The target was a WXG100 family type VII secretion target from Acetobacteraceae.

Target sequence: MTVDDQAIVQEQLRQALDAFQKLQTLVLDAHRRLKGLPPAQVEAFWNGQGRRIDATLRSSAMQVEAAFKAFSATGQVASAKDRHLVTEARRYLAEGP

Starting nanobody sequence: EVQLQASGGGFVQPGGSLRLSCAASGSTESIGMIGWFRQAPGKEREFVSAIRLRWIGISYYADSVKGRFTISRDNSKNTVYLQMNSLRAEDTATYYCAPVKRRGGYLEASYWGQGTQVTVSS

Modelled complex:
């Protein structure tokens, strides 16, 4: 394992975590905007834009998982903050499509 | 342990509407999805609709109810609703709600108690 290989894997993990966290924020914002709206409108959002968000979030969580496995294989240790995000991505994947 | 209670059934004419409720109590934190199932006399229980509860509130529908039924949730009351519009005689059944898991290409449910009767008749 070269220093360049470790830097590449670390950058891949950082990018994956950033993307996943941005999507988490989008989901939280969606919940805030939908609060108090009629049930039909909430349903329409989730089955429209929400399906696209779900597909993107799942793809992002899979990328986090792959990047974290590669990162961990180098013997590097992720920060507590980064490990928390990995745990959240794994929990999302465990919920299924 | 979790308990789900279905309610809100009744008698309605074709074209009418009903709203079913599925109230969850107990250890609800582990439930990722709640679904509605129905069983008419002499028939097997069939999937109607389901909704994810945690991150993404995506809903799923059997083809026979798409466009007529809407599933929703109220996070503050731990309750899932099924709004049934444009009801038809074929919708007559006992409706049950249950926790659901997606396994491969299908949804699996456990049976959590008594259902609520929906009767659609002229």
């Amino acid at each position: 394992m070269t220093v360049d290989d470790q830097a590449i894997v670390q950058e891949q993990l950082r990018q994956a975590l950033d993307a996943f966290q941005k999507l988490q924020t989008l989901v939280l914002d969606a919940h805030r905007r939908l609060k108090g709206l009629p049930p039909a409108q909430v349903e329409a959002f989730w089955n429209g834009q929400g399906r696209r968000i779900d597909a993107t979030l799942r793809s992002s969580a899979m990328q986090v998982e792959a990047a974290f496995k590669a990162f961990s294989a180098t013997g590097q240790v992720a920060s507590a903050k980064d490990r928390h995000l990995v745990t959240e991505a794994r929990r999302y994947l465990a919920e299924g499509p | 342990e979790v308990q789900l209670q279905a309610s809100g059934g009744g008698f309605v004419q074709p074209g009418g509407s009903l709203r079913l409720s599925c109230a969850a109590s107990g250890s609800t934190e582990s439930i990722g999805m709640i679904g509605w199932f129905r069983q008419a006399p002499g028939k097997e229980r069939e999937f109607v609709s389901a909704i994810r509860l945690r991150w993404i509130g995506i809903s799923y529908y059997a083809d026979s109810v798409k466009g007529r039924f809407t599933i929703s949730r109220d996070n503050s009351k731990n309750t899932v609703y099924l709004q049934m519009n444009s009801l038809r005689a074929e919708d007559t059944a006992t409706y049950y709600c249950a926790p659901v898991k997606r396994r491969g290409g299908y949804l699996e449910a456990s049976y959590w108690g008594q259902g609520t009767q929906v009767t659609v008749s002229s």

All structures and binding outcomes here were computed, not measured, and would need experimental confirmation.

## Design 1: G57S

Gly57, in the binder's CDR2, only grazed target Trp46. With G57S, predicted target engagement was comparable to that of the starting nanobody, which remained the template. The serine packed against Trp46, binder Arg52 gained a hydrogen bond to target Tyr92, and binder Thr70 left target Glu43. These small changes may have offset one another.

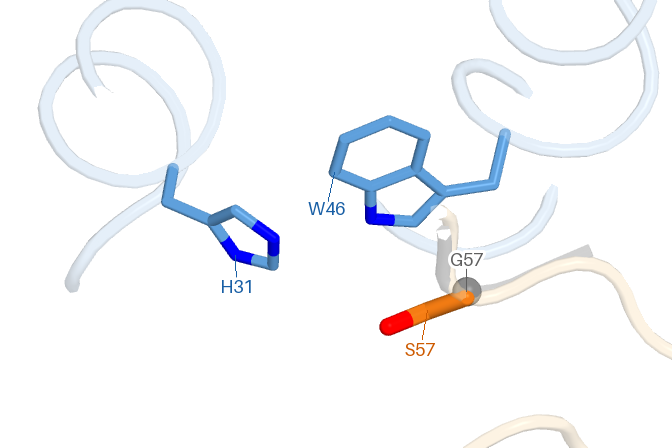
G57S beside target His31 and Trp46, with the old side chain in gray, the new one in orange and target residues in blue. In every panel, a dashed line is a polar contact in that particular model; a bond that most other predictions lack is treated as absent in the text.

## Design 2: W55R

Trp55 in CDR2 lay against target Gln24, Val27 and Tyr92, with a backbone hydrogen bond to target His31. As a result of W55R, predicted affinity fell, and tryptophan was retained. The complex could not be modelled reliably, but a flexible, charged side chain was plausibly a poor match for this partly nonpolar patch.

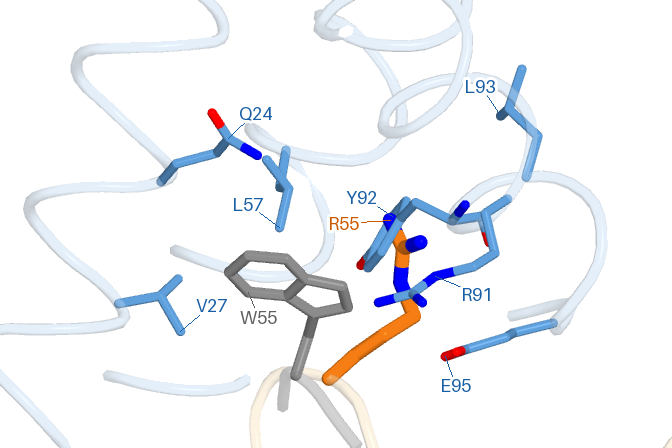
W55R laid onto the template's pose, near target Gln24, Val27, Leu57 and Tyr92.

## Design 3: R52P+I58Y+S59F

In CDR2, Arg52 formed a salt bridge with target Asp54, Ile58 rested on target Gly50, Arg51 and Asp54, and Ser59 hydrogen-bonded to target Glu43 and Asn47. The binder carrying R52P+I58Y+S59F underperformed the template in predicted binding and was set aside. No dependable pose emerged. Losing polar contacts or adding bulk could have contributed, but no single mutation could be blamed.

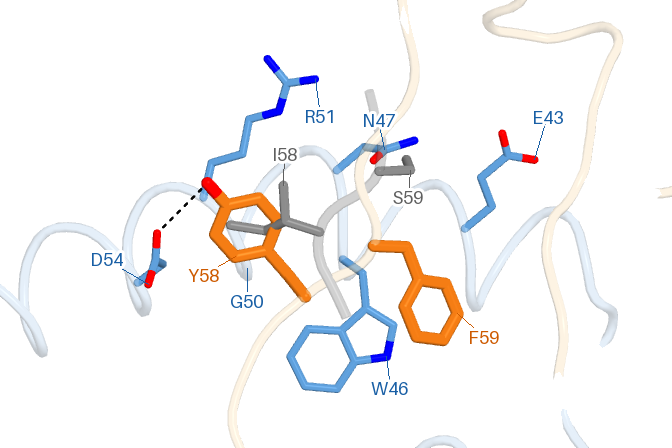
I58Y and S59F with target Glu43, Trp46, Asn47, Gly50, Arg51 and Asp54.

## Design 4: R102K

R102K altered a CDR3 arginine that only brushed target Pro97. Predicted binding was essentially unaffected, and the template stayed unchanged. Lysine made the same marginal contact, as might be expected of a charge-preserving mutation at the edge of the interface.

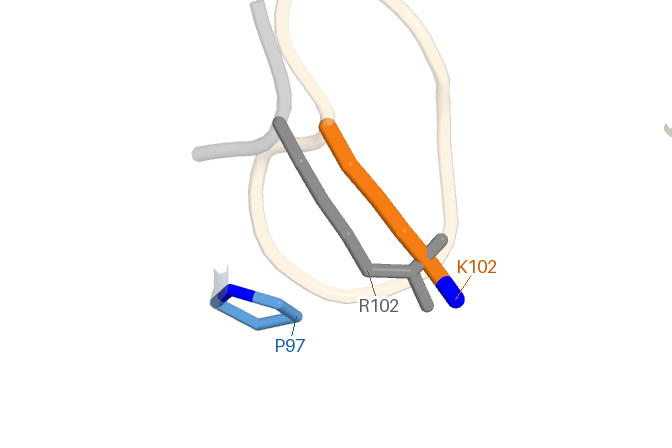
R102K next to target Pro97.

## Design 5: I56Y

Ile56 in CDR2 sat among target Val27, Trp46, Asp54, Leu57 and Tyr92. I56Y reduced predicted target engagement relative to the template and was not kept. The binder's placement became uncertain, possibly because a tyrosine ring was too large for so enclosed a position.

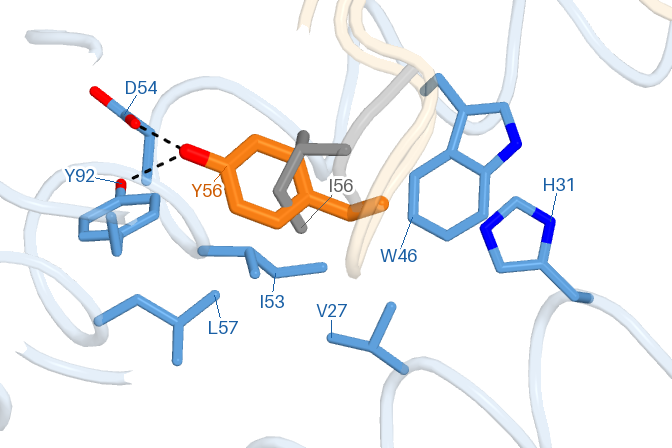
I56Y among target Val27, Trp46, Asp54, Leu57 and Tyr92.

## Design 6: S59N

Binder Ser59 hydrogen-bonded to target Glu43 and Asn47, and its backbone also bonded to Asn47. S59N cost predicted affinity, so serine stayed. There was no trustworthy pose to inspect. Asparagine is polar too, but its longer reach may not have suited the geometry of those bonds.

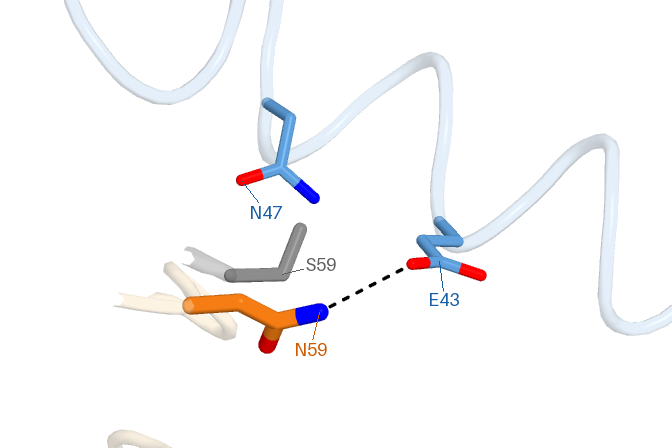
S59N with target Glu43 and Asn47.

## Design 7: R54A+I58M+R102V

Arg54 in CDR2 formed a salt bridge with target Glu95 while lying near the like charge of target Arg91. Binder Ile58 contacted target Gly50, Arg51 and Asp54, and binder Arg102 skimmed target Pro97. With R54A+I58M+R102V, the binder was predicted to bind less well than the template, which was retained. Its pose was unresolved. Removing the salt bridge was one plausible cause, though the mutations' effects could not be separated.

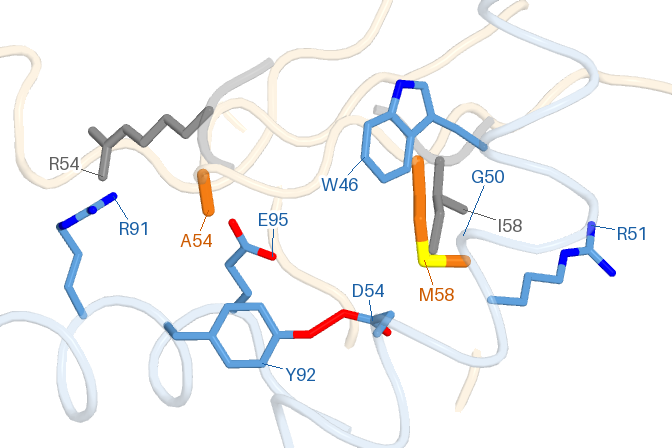
I58M and R54A near target Gly50, Arg51, Asp54, Arg91 and Glu95.

## Design 8: G57N

G57N added an amide side chain where binder Gly57 had scarcely reached target Trp46. Predicted binding was enhanced, and this design became the template. Asn57 packed against the tryptophan, and replacing glycine may also have steadied the loop. However, serine had reached the same residue without benefit, so the contacts did not fully explain the gain.

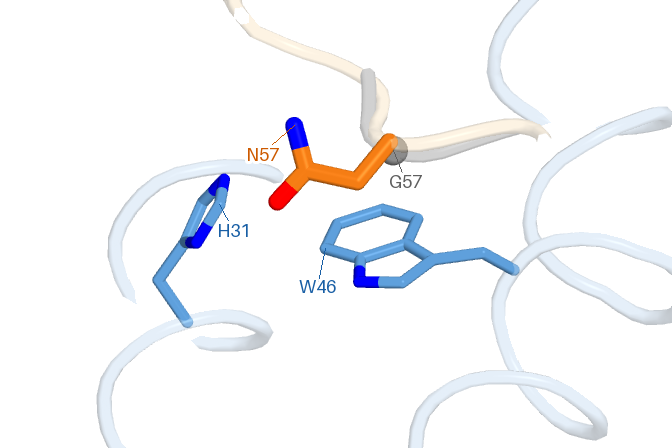
G57N beside target His31 and Trp46.

## Design 9: I58V

In the new template, binder Ile58 leaned on target Arg51 and Asp54. I58V sharply reduced predicted target engagement, and isoleucine was kept. No reliable complex was obtained. Valine is only one carbon smaller, which suggested that isoleucine's extra reach toward the target helix mattered in this template.

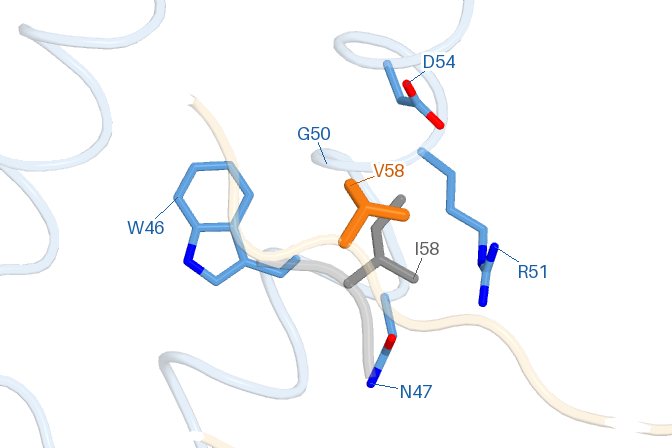
I58V with target Trp46, Asn47, Gly50, Arg51 and Asp54.

## Design 10: I56V

Binder Ile56 now touched target Val27, Trp46, Gly50, Ile53 and Asp54. As a result of I56V, predicted affinity rose, and the mutation joined G57N in the template. Val56 packed only against target Trp46 and Asp54. An improvement despite less contact suggested a tight site where a compact side chain settled more easily, consistent with the earlier tyrosine result.

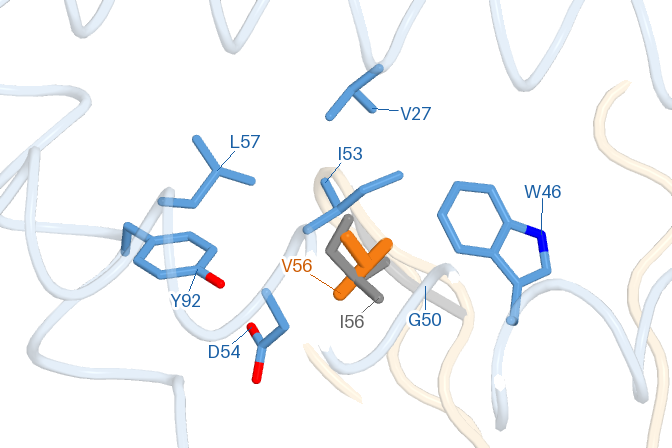
I56V among target Val27, Trp46, Gly50, Ile53 and Asp54.

## Design 11: N57P

Binder Asn57 rested against target Trp46. The design carrying N57P fell short of the template in predicted binding and was not adopted. Proline kept that contact and added target His31, while binder Val56 reached target Gly50. These added contacts did not explain the decline, which may have reflected proline's constraint on the backbone.

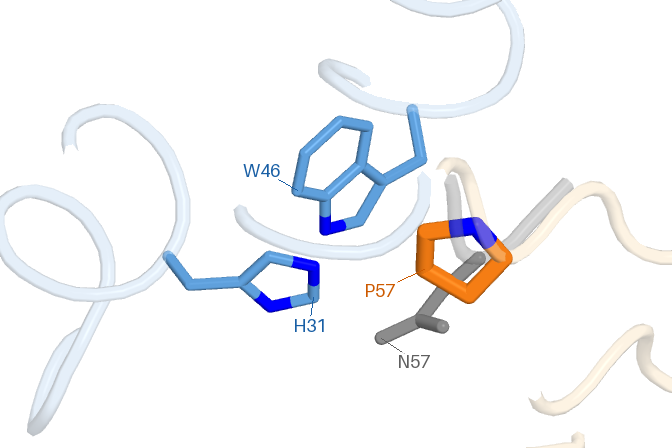
N57P beside target His31 and Trp46.

## Design 12: W55T+N57P+S59F

Binder Trp55 packed against target Val27, Leu57 and Tyr92, binder Asn57 touched target Trp46, and binder Ser59 hydrogen-bonded to target Glu43, Asn47 and Arg51. W55T+N57P+S59F enhanced predicted binding, and all three mutations entered the template.

The pose shifted. Thr55 kept the packing with target Val27 and Tyr92 and the backbone bond to His31, and added hydrogen bonds to target Glu95. Pro57 lay on target Trp46 with a backbone bond to target Arg51, while Phe59 covered target Glu43 and Trp46. Binder Arg52 left target Asp54 and the like charge of Arg58 to bond with the target backbone at Glu95 and Pro97. Since N57P alone had been unfavorable, the gain probably depended on its partners and the altered pose.

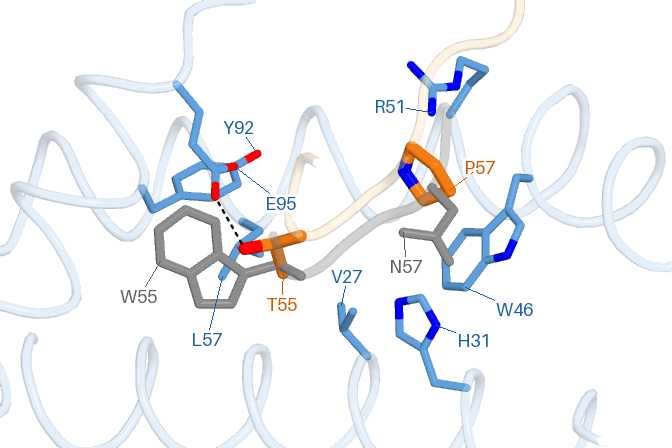
W55T and N57P with target Val27, His31, Trp46, Arg51, Tyr92 and Glu95.

## Design 13: S30G+T55Y+F59S

Ser30 in CDR1 had no stable target contact. Binder Thr55 engaged target Val27, His31, Tyr92 and Glu95, and binder Phe59 lay over target Glu43 and Trp46. S30G+T55Y+F59S greatly reduced predicted target engagement, leaving the template in place.

Gly30 stayed out of contact, but the pose moved. Tyr55 reached target Gln24, Leu57 and Glu88 without bonding to Glu95, Ser59 bonded to target Asn47 and Arg51, and binder Arg52 returned to target Asp54. The new contacts apparently could not replace the phenyl packing and the Glu95 bonds, although this design did not isolate either loss.

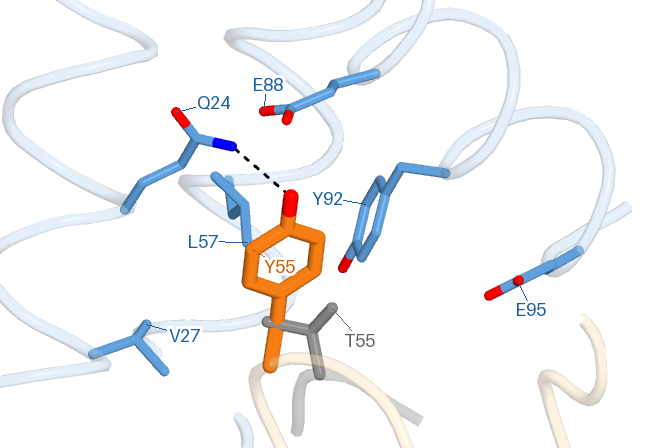
T55Y with target Gln24, Val27, Leu57, Glu88, Tyr92 and Glu95.

## Design 14: R54Y+T55I+V56I

Binder Arg54 formed a salt bridge with target Asp54 and bonded to the backbone of target Gly96. Binder Thr55 hydrogen-bonded to target Glu95, and binder Val56 fitted against target Val27, Trp46 and Asp54. R54Y+T55I+V56I caused a large loss of predicted affinity and was discarded.

Tyr54 lay against target Arg91, Tyr92 and Glu95 with no salt bridge. Ile55 lost target Tyr92 and Glu95, while Ile56 additionally reached target Ile53. Lost polar pairing and crowding may both have contributed.

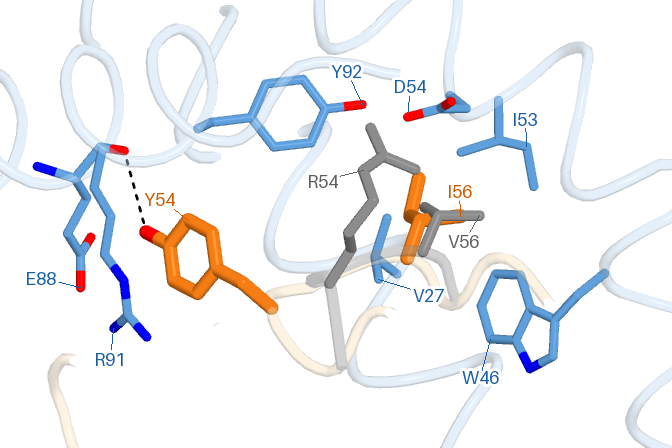
R54Y and V56I near target Val27, Trp46, Ile53, Asp54, Arg91 and Tyr92.

## Design 15: G105D

Gly105 in CDR3 made no persistent contact with the target. The binder carrying G105D fell far below the template in predicted binding, so glycine was kept. Aspartate made no lasting contact either, yet binder Arg52 lost its bond to target Glu95 and binder Pro57 its bond to target Arg51. Direct contact could not explain the result. An indirect effect of charge or loop shape was possible.

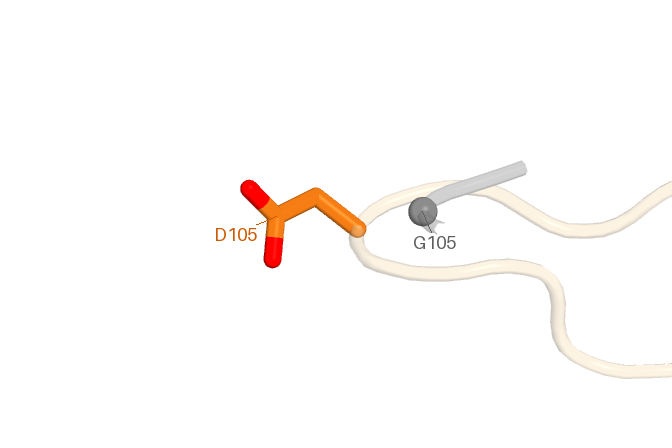
G105D with the old binder laid onto the new pose and no target residue close enough to be drawn.

## Design 16: F59S

F59S removed the binder's aromatic ring from its place against target Glu43 and Trp46. Predicted binding was greatly diminished, and phenylalanine stayed. Serine hydrogen-bonded to target Glu43 and Asn47, while binder Arg52 left target Glu95 and Pro97 for Asp54, near the positive charge of target Arg58. This single reversion showed the importance of Phe59 in this template, probably both for local packing and for supporting the surrounding contacts.

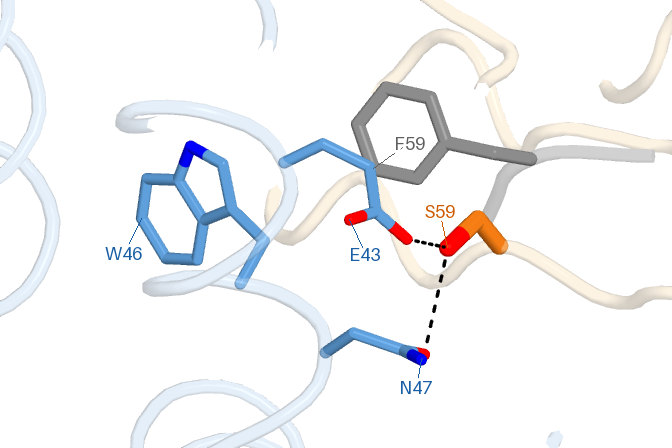
F59S with target Glu43, Trp46 and Asn47.

## Design 17: V56I

Binder Val56 nestled against target Val27, Trp46 and Asp54. V56I lowered predicted target engagement relative to the template and was dropped. Isoleucine kept those contacts and added target Ile53, but binder Arg54 lost its salt bridge with target Asp54. The extra bulk may have displaced neighboring residues. Valine had now been favored over isoleucine in two different backgrounds.

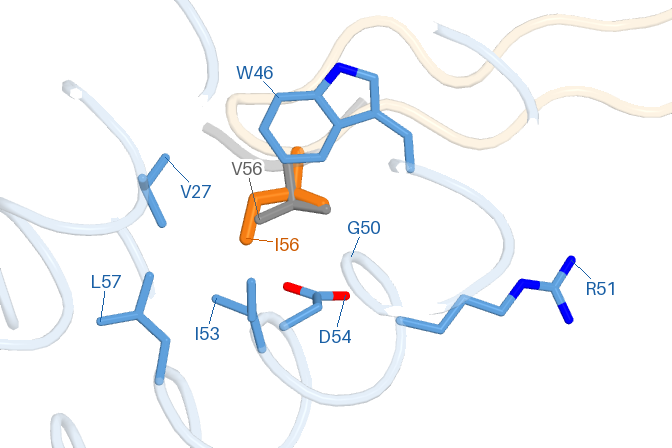
V56I among target Val27, Trp46, Ile53 and Asp54.

## Design 18: R52Y+V56L+F59H

Binder Arg52 bonded to the target backbone at Glu95 and Pro97, while binder Val56 and Phe59 both pressed on target Trp46 and nearby residues. As a result of R52Y+V56L+F59H, predicted affinity dropped steeply, and the template was unchanged. The binder could not be placed with confidence. Losing arginine's hydrogen bonds, enlarging Val56 or replacing Phe59 with a more polar ring could each have played a part.

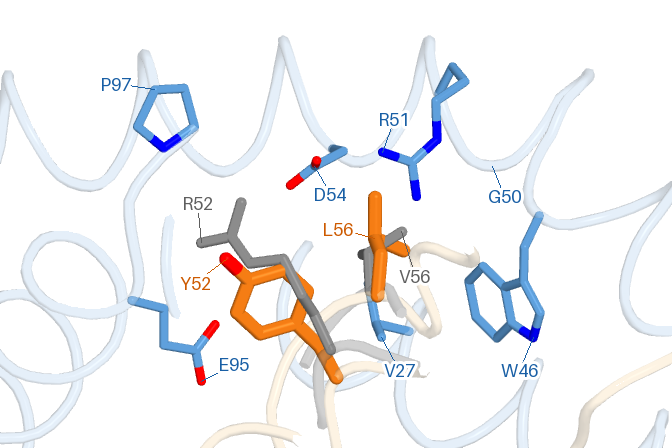
V56L and R52Y laid onto the template's pose, near target Val27, Trp46, Asp54, Glu95 and Pro97.

## Design 19: F59L

Binder Phe59 spanned target Glu43 and Trp46. The design carrying F59L underperformed the template in predicted binding by a wide margin and was not kept. Leucine held Trp46 but missed Glu43. In the binder's framework, Tyr61 lost its hydrogen bond to target Glu43 and Ser72 left target Pro39. Hydrophobicity alone thus seemed insufficient without the reach and flat face of the phenyl ring.

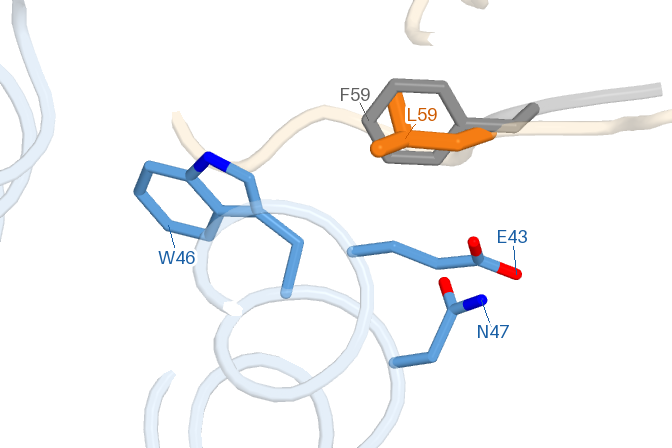
F59L with target Glu43, Trp46 and Asn47.

## What the predictions favored

The best design overall was design 12, which carried W55T+I56V+G57P+S59F relative to the start. Its predicted binding was far better than the starting nanobody's, and its interface was modelled with confidence.

Final sequence: EVQLQASGGGFVQPGGSLRLSCAASGSTESIGMIGWFRQAPGKEREFVSAIRLRTVPIFYYADSVKGRFTISRDNSKNTVYLQMNSLRAEDTATYYCAPVKRRGGYLEASYWGQGTQVTVSS

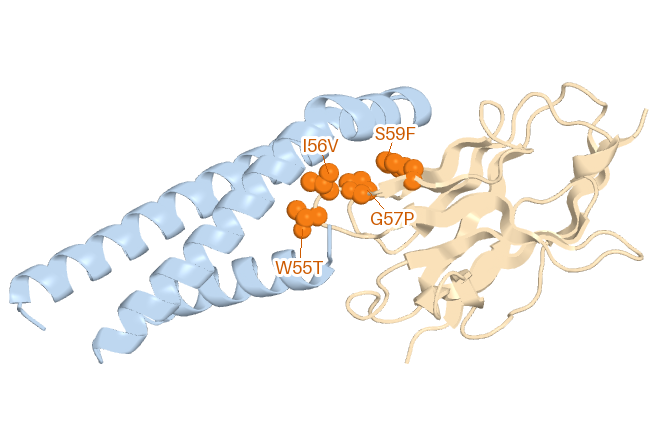
The whole final complex, with the target in pale blue, the binder in pale orange and side chains that differ from the start as orange spheres.

The predictions favored an interface carried by CDR2, with binder positions 56, 57 and 59 gathered around target Trp46. The clearest preferences were a compact valine at 56 and, in the final background, phenylalanine at 59. Binder Thr55 combined packing against target Val27 and Tyr92 with hydrogen bonds to Glu95. Thr55, Pro57 and Phe59 were best treated as a set, since they arrived together and asparagine had outperformed proline without the other two.

Around this core, the favored binder kept Arg52 to bond with the target's C-terminal backbone and Arg54 to pair with target Asp54. Framework Tyr61 engaged target Glu43, and framework Thr70 and Ser72 rested on target Pro39.

Among single binder mutations, the predictions argued against isoleucine or tyrosine at 56, serine or leucine in place of Phe59, and aspartate at 105 despite its lack of steady contact. In earlier templates they also disfavored arginine at 55, valine at 58 and asparagine at 59.